Designing a nanobody against a Nitrotoga plastocyanin

The starting design is a 113-residue nanobody with no well-defined position on its target, a plastocyanin from unclassified Candidatus Nitrotoga. All structures and effects described here are computed rather than measured.

Target sequence: MGLAAISMTVSAAPNEASGEYHATRKPITVTIDAFQFQPDKIRIKRGQSVIFINKDEVPHTVTPDKNAHFVPSGIIKGGEQHEVLFDSAGVQNYSCDFHPSMRGRVIVK

Starting nanobody: DVQLQASGGGSVQAGGSLRLSCVASQNVSSFAAIGWYRQVPGSQRERVALIVDRYIEYAGSVEGRFTISRDNAKNSIYLQMNNLKPEDSAVYYCRARDRKDYWGQGTQVTVSS

Residues are numbered sequentially along each chain, not by an antibody convention. Every mutation is in the nanobody, and each mutant is made from and compared with the best design so far, called the template.

The R97G/D98I mutant, altered in the CDR3 loop and modelled with the target, is seemingly a weaker binder. Two charges give way to glycine and a hydrophobic side chain, but neither design is placed reliably enough for contacts to explain the difference. The starting design remains the template.

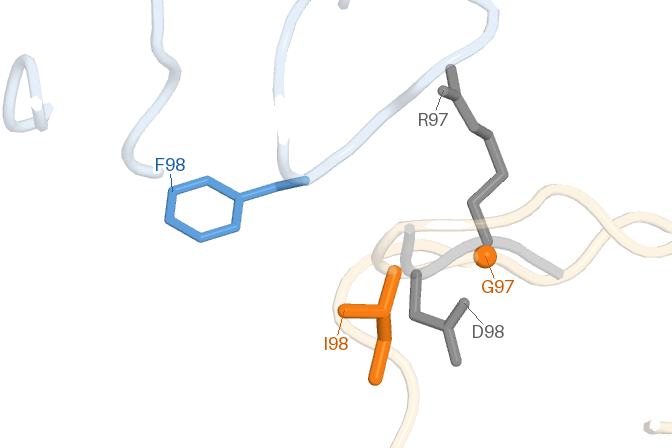
R97G and D98I near target Phe98, with the old binder overlaid on the new pose, old side chains gray, new ones orange and target residues blue. These views use one predicted model apiece and draw its polar contacts as dashes; the text goes by what most predictions agree on, which may be fewer bonds.

The computed verdict on V52Q/R54K, in CDR2, is improved binding. The nanobody now adopts a defined position, with Gln52 lying against target Val58, Pro59 and Phe98 and hydrogen bonding to the backbone of that proline. Glutamine offers both methylene groups for packing and an amide for an exposed backbone. Lys54 makes no lasting contact, so Gln52 is the likelier contributor, although neither is tested alone. This mutant becomes the template.

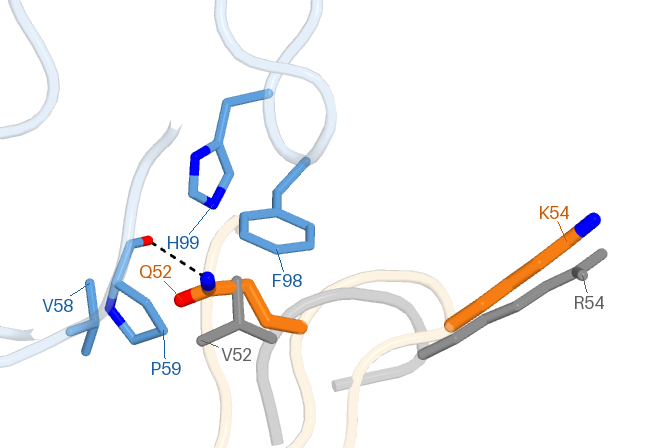
V52Q and R54K with target Val58, Pro59, Phe98 and His99.

Under Y55W/R99Q, predicted binding is much worse. In the template, Tyr55 rests on target Pro59, Ile75 and Phe98, while Arg99 packs against and hydrogen bonds to target Gln36. The mutant has no settled position. The larger indole may fit poorly, but the two effects cannot be separated.

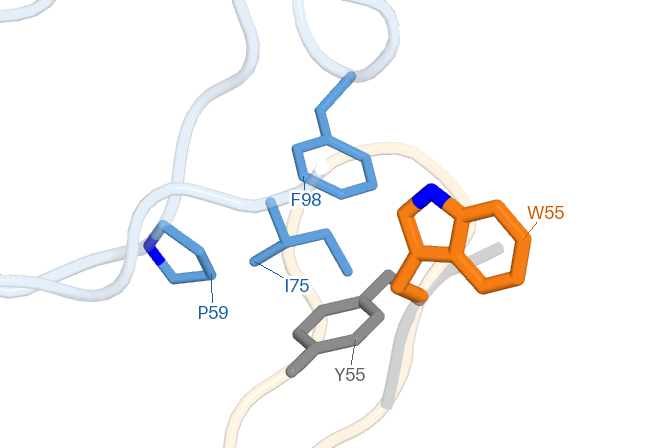
Y55W overlaid on the template's pose, with target Pro59, Ile75 and Phe98.

With the template as the baseline, L50F/R95K sharply lowers predicted affinity. Leu50 in CDR2 normally covers target Val58 and Pro59, and Arg95 in CDR3 forms a salt bridge with target Glu57. Either a bulkier ring or a shorter cation could account for the mutant's uncertain placement.

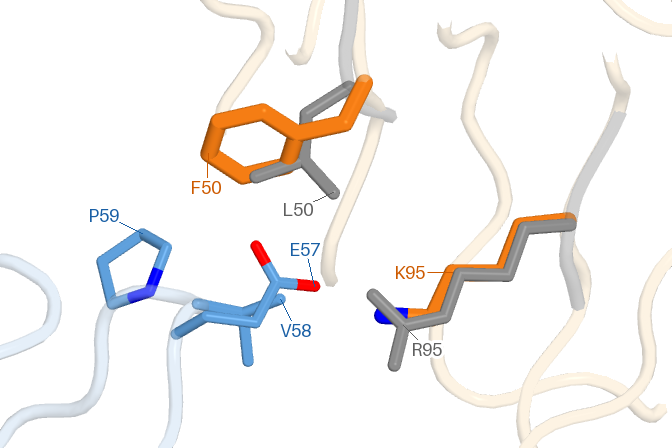
L50F and R95K overlaid on the template's pose, with target Glu57, Val58 and Pro59.

The Y55L mutant, modelled in the complex, appears to be a far weaker binder, and it lacks a clear orientation. Leucine is hydrophobic, but probably cannot span target Pro59, Ile75 and Phe98 as the flat tyrosine ring does.

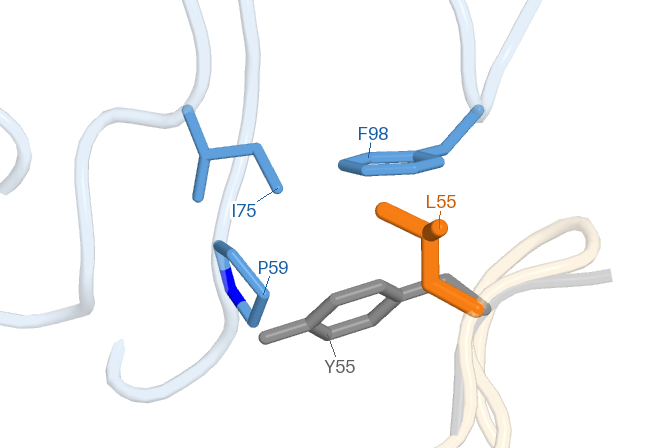
Y55L overlaid on the template's pose, with target Pro59, Ile75 and Phe98.

For L50F/D98N/R99F, the predicted verdict is greatly reduced binding, with no dependable placement. The mutations replace the leucine on target Val58 and Pro59, neutralize an aspartate that grazes target Phe35, and remove the hydrogen bond donor for target Gln36. Phe50 has now appeared in two poor mutants, which makes it suspect without isolating it.

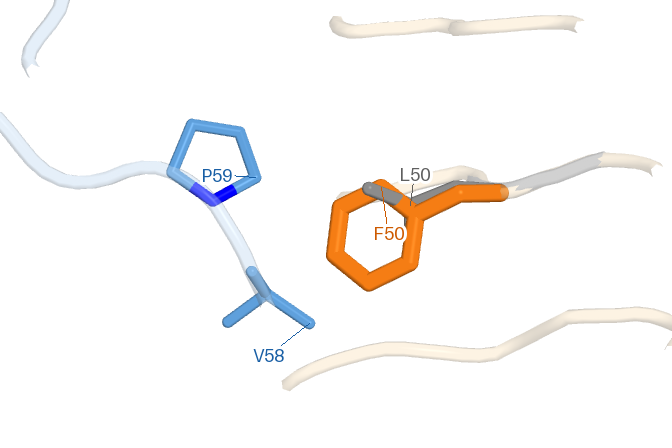
L50F overlaid on the template's pose, with target Val58 and Pro59.

Under Q52Y/I56T/R97I, modelled binding is much worse and the interface becomes uncertain. The template's Ile56 has no persistent contact, but its Arg97 lies against target Phe35 and its Gln52 bonds to the backbone of target Pro59. A rigid tyrosine may be unable to reproduce that bond.

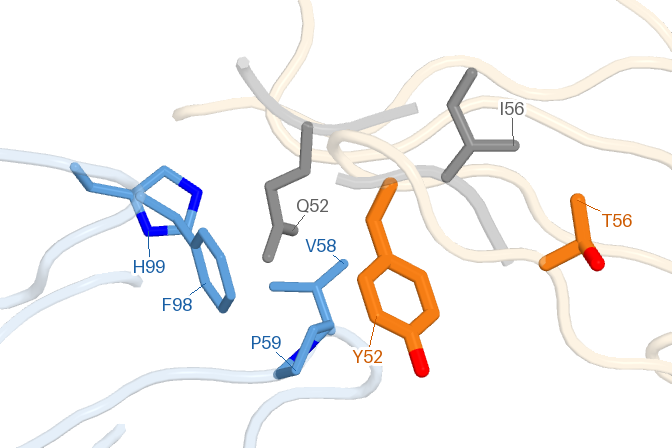
Q52Y and I56T with target Val58, Pro59, Phe98 and His99.

Relative to the template, S29D/Q52Y greatly lowers computed affinity, again leaving no defined complex. Ser29 in CDR1 has no regular partner on the target, so losing the packing and hydrogen bond of Gln52 is the more plausible cause.

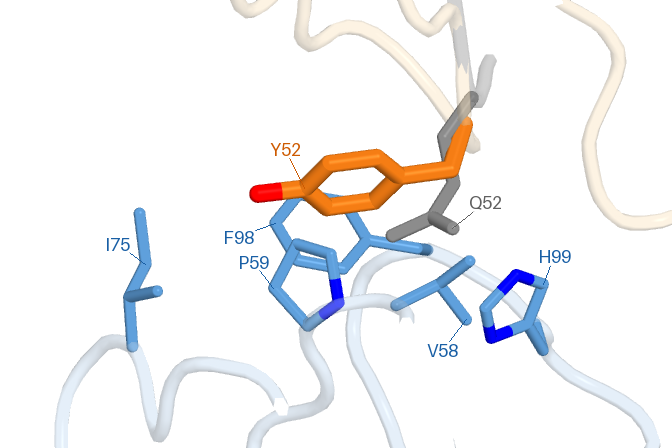
Q52Y overlaid on the template's pose, with target Val58, Pro59, Ile75, Phe98 and His99.

The modelled D53N mutant is seemingly a far weaker binder and cannot be placed with confidence. Asp53 in CDR2 only brushes target Phe98, and asparagine keeps its size while removing its charge. So light a contact does not explain the loss.

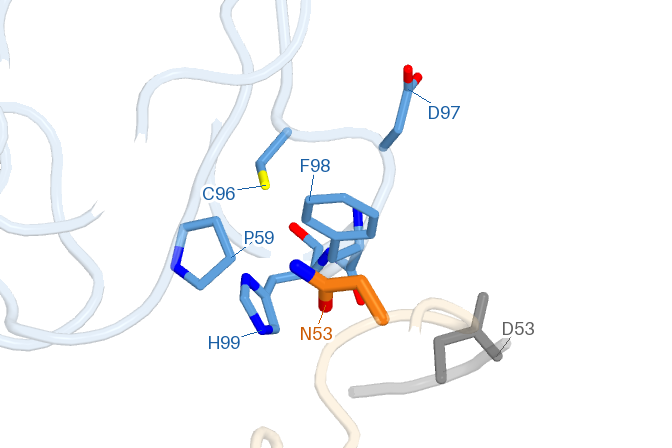
D53N overlaid on the template's pose, with target Pro59, Cys96, Asp97, Phe98 and His99.

The computed verdict on D98S/R99Q is reduced binding. The template's Asp98 skims target Phe35 and its Arg99 bonds to target Gln36, whereas the mutant's contacts are unresolved. Either mutation may be responsible. The template still carries only V52Q and R54K.

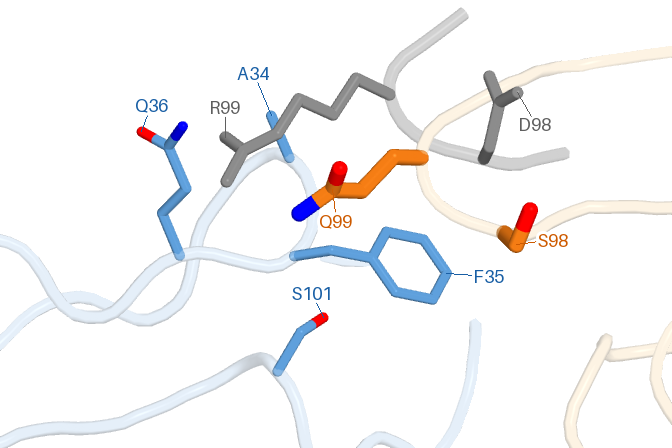
D98S and R99Q with target Ala34, Phe35, Gln36 and Ser101.

Under A32Q, in CDR1, predicted binding is better. Ala32 already touches target Phe35 and makes a backbone hydrogen bond to target His99. Gln32 keeps both and also packs against the histidine, so its extra reach probably fills unused space. Elsewhere in the nanobody, Gln52 gains a hydrogen bond to target His99, while Tyr55 loses contact with target Pro59. A32Q joins the template.

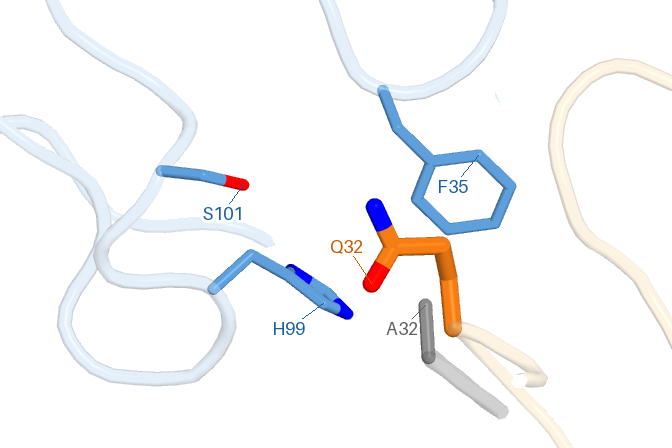
A32Q with target Phe35, His99 and Ser101.

Against this new baseline, Q32Y sharply lowers expected affinity. The glutamine's contacts with target Phe35 and His99 give way to an ill-defined interface. The space beside these two rings apparently admits a flexible chain more readily than a bulky aromatic one.

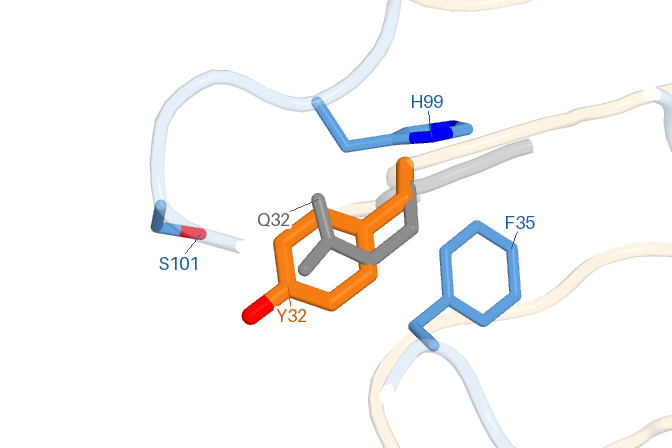
Q32Y with target Phe35, His99 and Ser101.

The D98E mutant, modelled with the target, looks a far weaker binder and has no reliable orientation. Glutamate keeps the charge and adds just one methylene. The marginal contact of Asp98 with target Phe35 offers no explanation, though the aspartate might help shape CDR3.

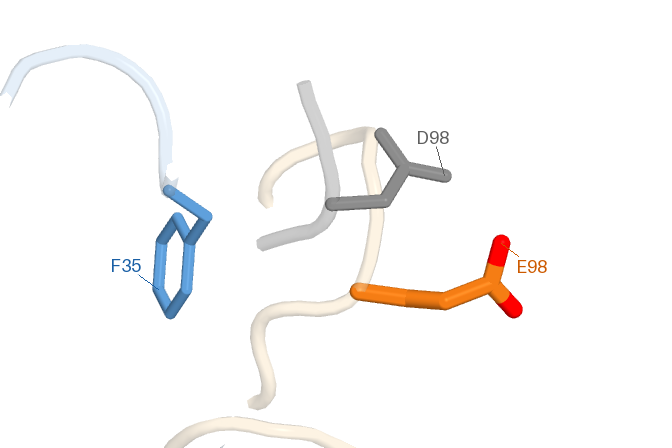
D98E with target Phe35.

For Q32T/A33V/D53L, the predicted verdict is greatly reduced binding, and the placement is lost. In the template, Gln32 and Ala33 both meet target Phe35, and Asp53 lies at the edge of target Phe98. Branched side chains could crowd either ring, but no single mutation can be blamed.

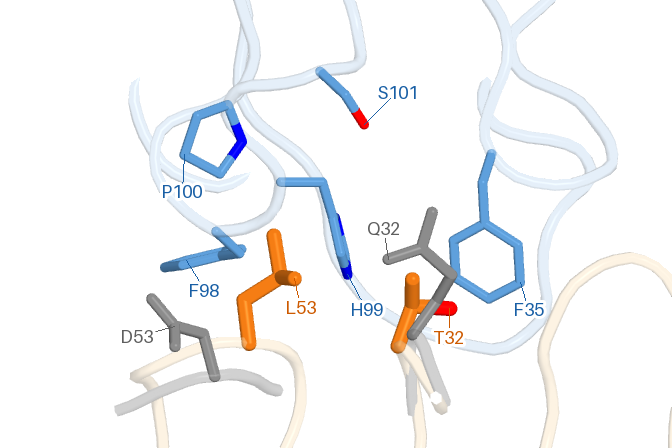
Q32T and D53L overlaid on the template's pose, with target Phe35, Phe98, His99, Pro100 and Ser101.

Under D98W, computed binding is much worse. A large ring might seem able to extend the aspartate's faint contact with target Phe35, yet no clear complex forms. Together with D98E, this suggests that the position tolerates larger side chains poorly, charged or not.

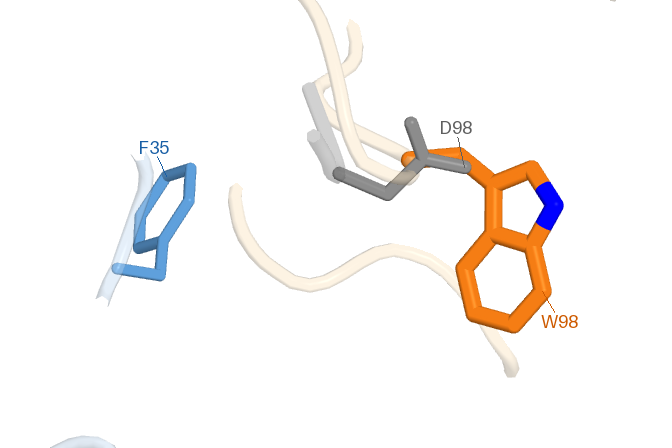
D98W overlaid on the template's pose, with target Phe35.

With the template as the baseline, R95K/R97M raises predicted affinity. Lys95 preserves the salt bridge to target Glu57. Where Arg97 packed only against target Phe35, Met97 also reaches target Glu57 and Val58, and its flexible, nonpolar chain plausibly suits that surface. The nanobody's Tyr55 regains target Pro59, although its Asp101 now sits near the like charge of target Glu57. Both mutations are kept. Because lysine is tolerated here, the earlier L50F/R95K loss points more toward Phe50.

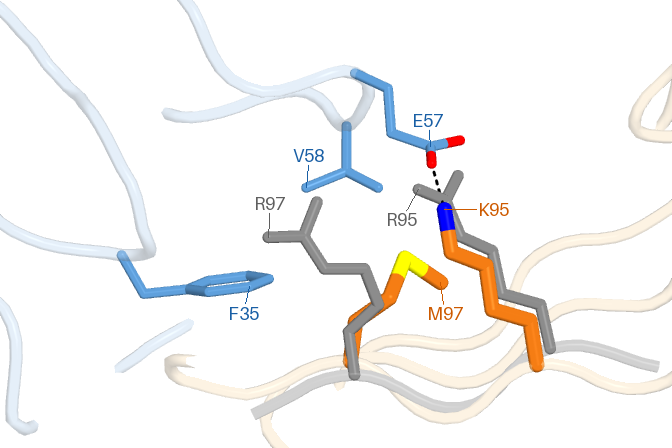
R95K and R97M with target Phe35, Glu57 and Val58.

The S29Y/D53S/R99G mutant, modelled in the complex, is seemingly a stronger binder. Ser53 packs against target Phe98, which aspartate only brushed, and Tyr29, like serine, finds no steady partner. Arg99 by this stage only grazes target Ala34 and Gln36, and Gly99 is similarly peripheral, beside target Ala34 and Phe35. Serine's small size may allow a fit that asparagine and leucine do not, but the gain belongs to the three mutations together, and all are kept.

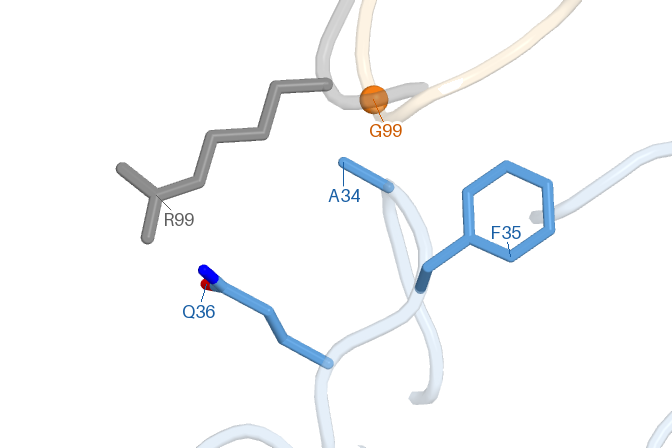
R99G with target Ala34, Phe35 and Gln36.

The best design therefore carries S29Y, A32Q, V52Q, D53S, R54K, R95K, R97M and R99G. It has a confidently modelled interface and is predicted to bind far better than the starting nanobody.

Final nanobody: DVQLQASGGGSVQAGGSLRLSCVASQNVYSFQAIGWYRQVPGSQRERVALIQSKYIEYAGSVEGRFTISRDNAKNSIYLQMNNLKPEDSAVYYCKAMDGKDYWGQGTQVTVSS

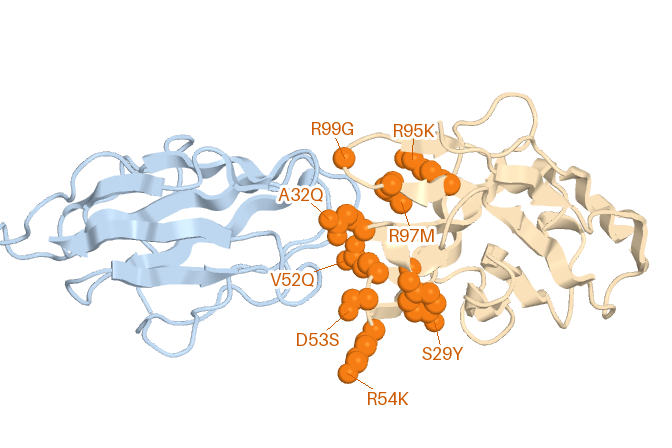
The final complex, with the target pale blue, the nanobody pale orange and side chains that differ from the start as orange spheres.

The predictions favor a binder that covers the hydrophobic residues of this target's loops while pairing with the polar groups among them. Over target Val58, Pro59, Ile75 and Phe98, CDR2 supplies aliphatic Leu50, small Ser53, aromatic Tyr55, and Gln52, whose amide bonds to the target's Pro59 backbone and His99. Around target Phe35, the favored residues are flexible Gln32, small Ala33 and nonpolar Met97. Target Glu57 takes salt bridges from the nanobody's Lys95 and framework Arg47, and a hydrogen bond from framework Tyr37, though neither framework residue was varied.

The predictions disfavor tyrosine at nanobody position 32, leucine at 55, asparagine at 53, and glutamate or tryptophan at 98, the last two positions being sensitive despite scant contact. Phenylalanine at 50, tyrosine at 52 and tryptophan at 55 also look best avoided, although that evidence comes only from combined mutations.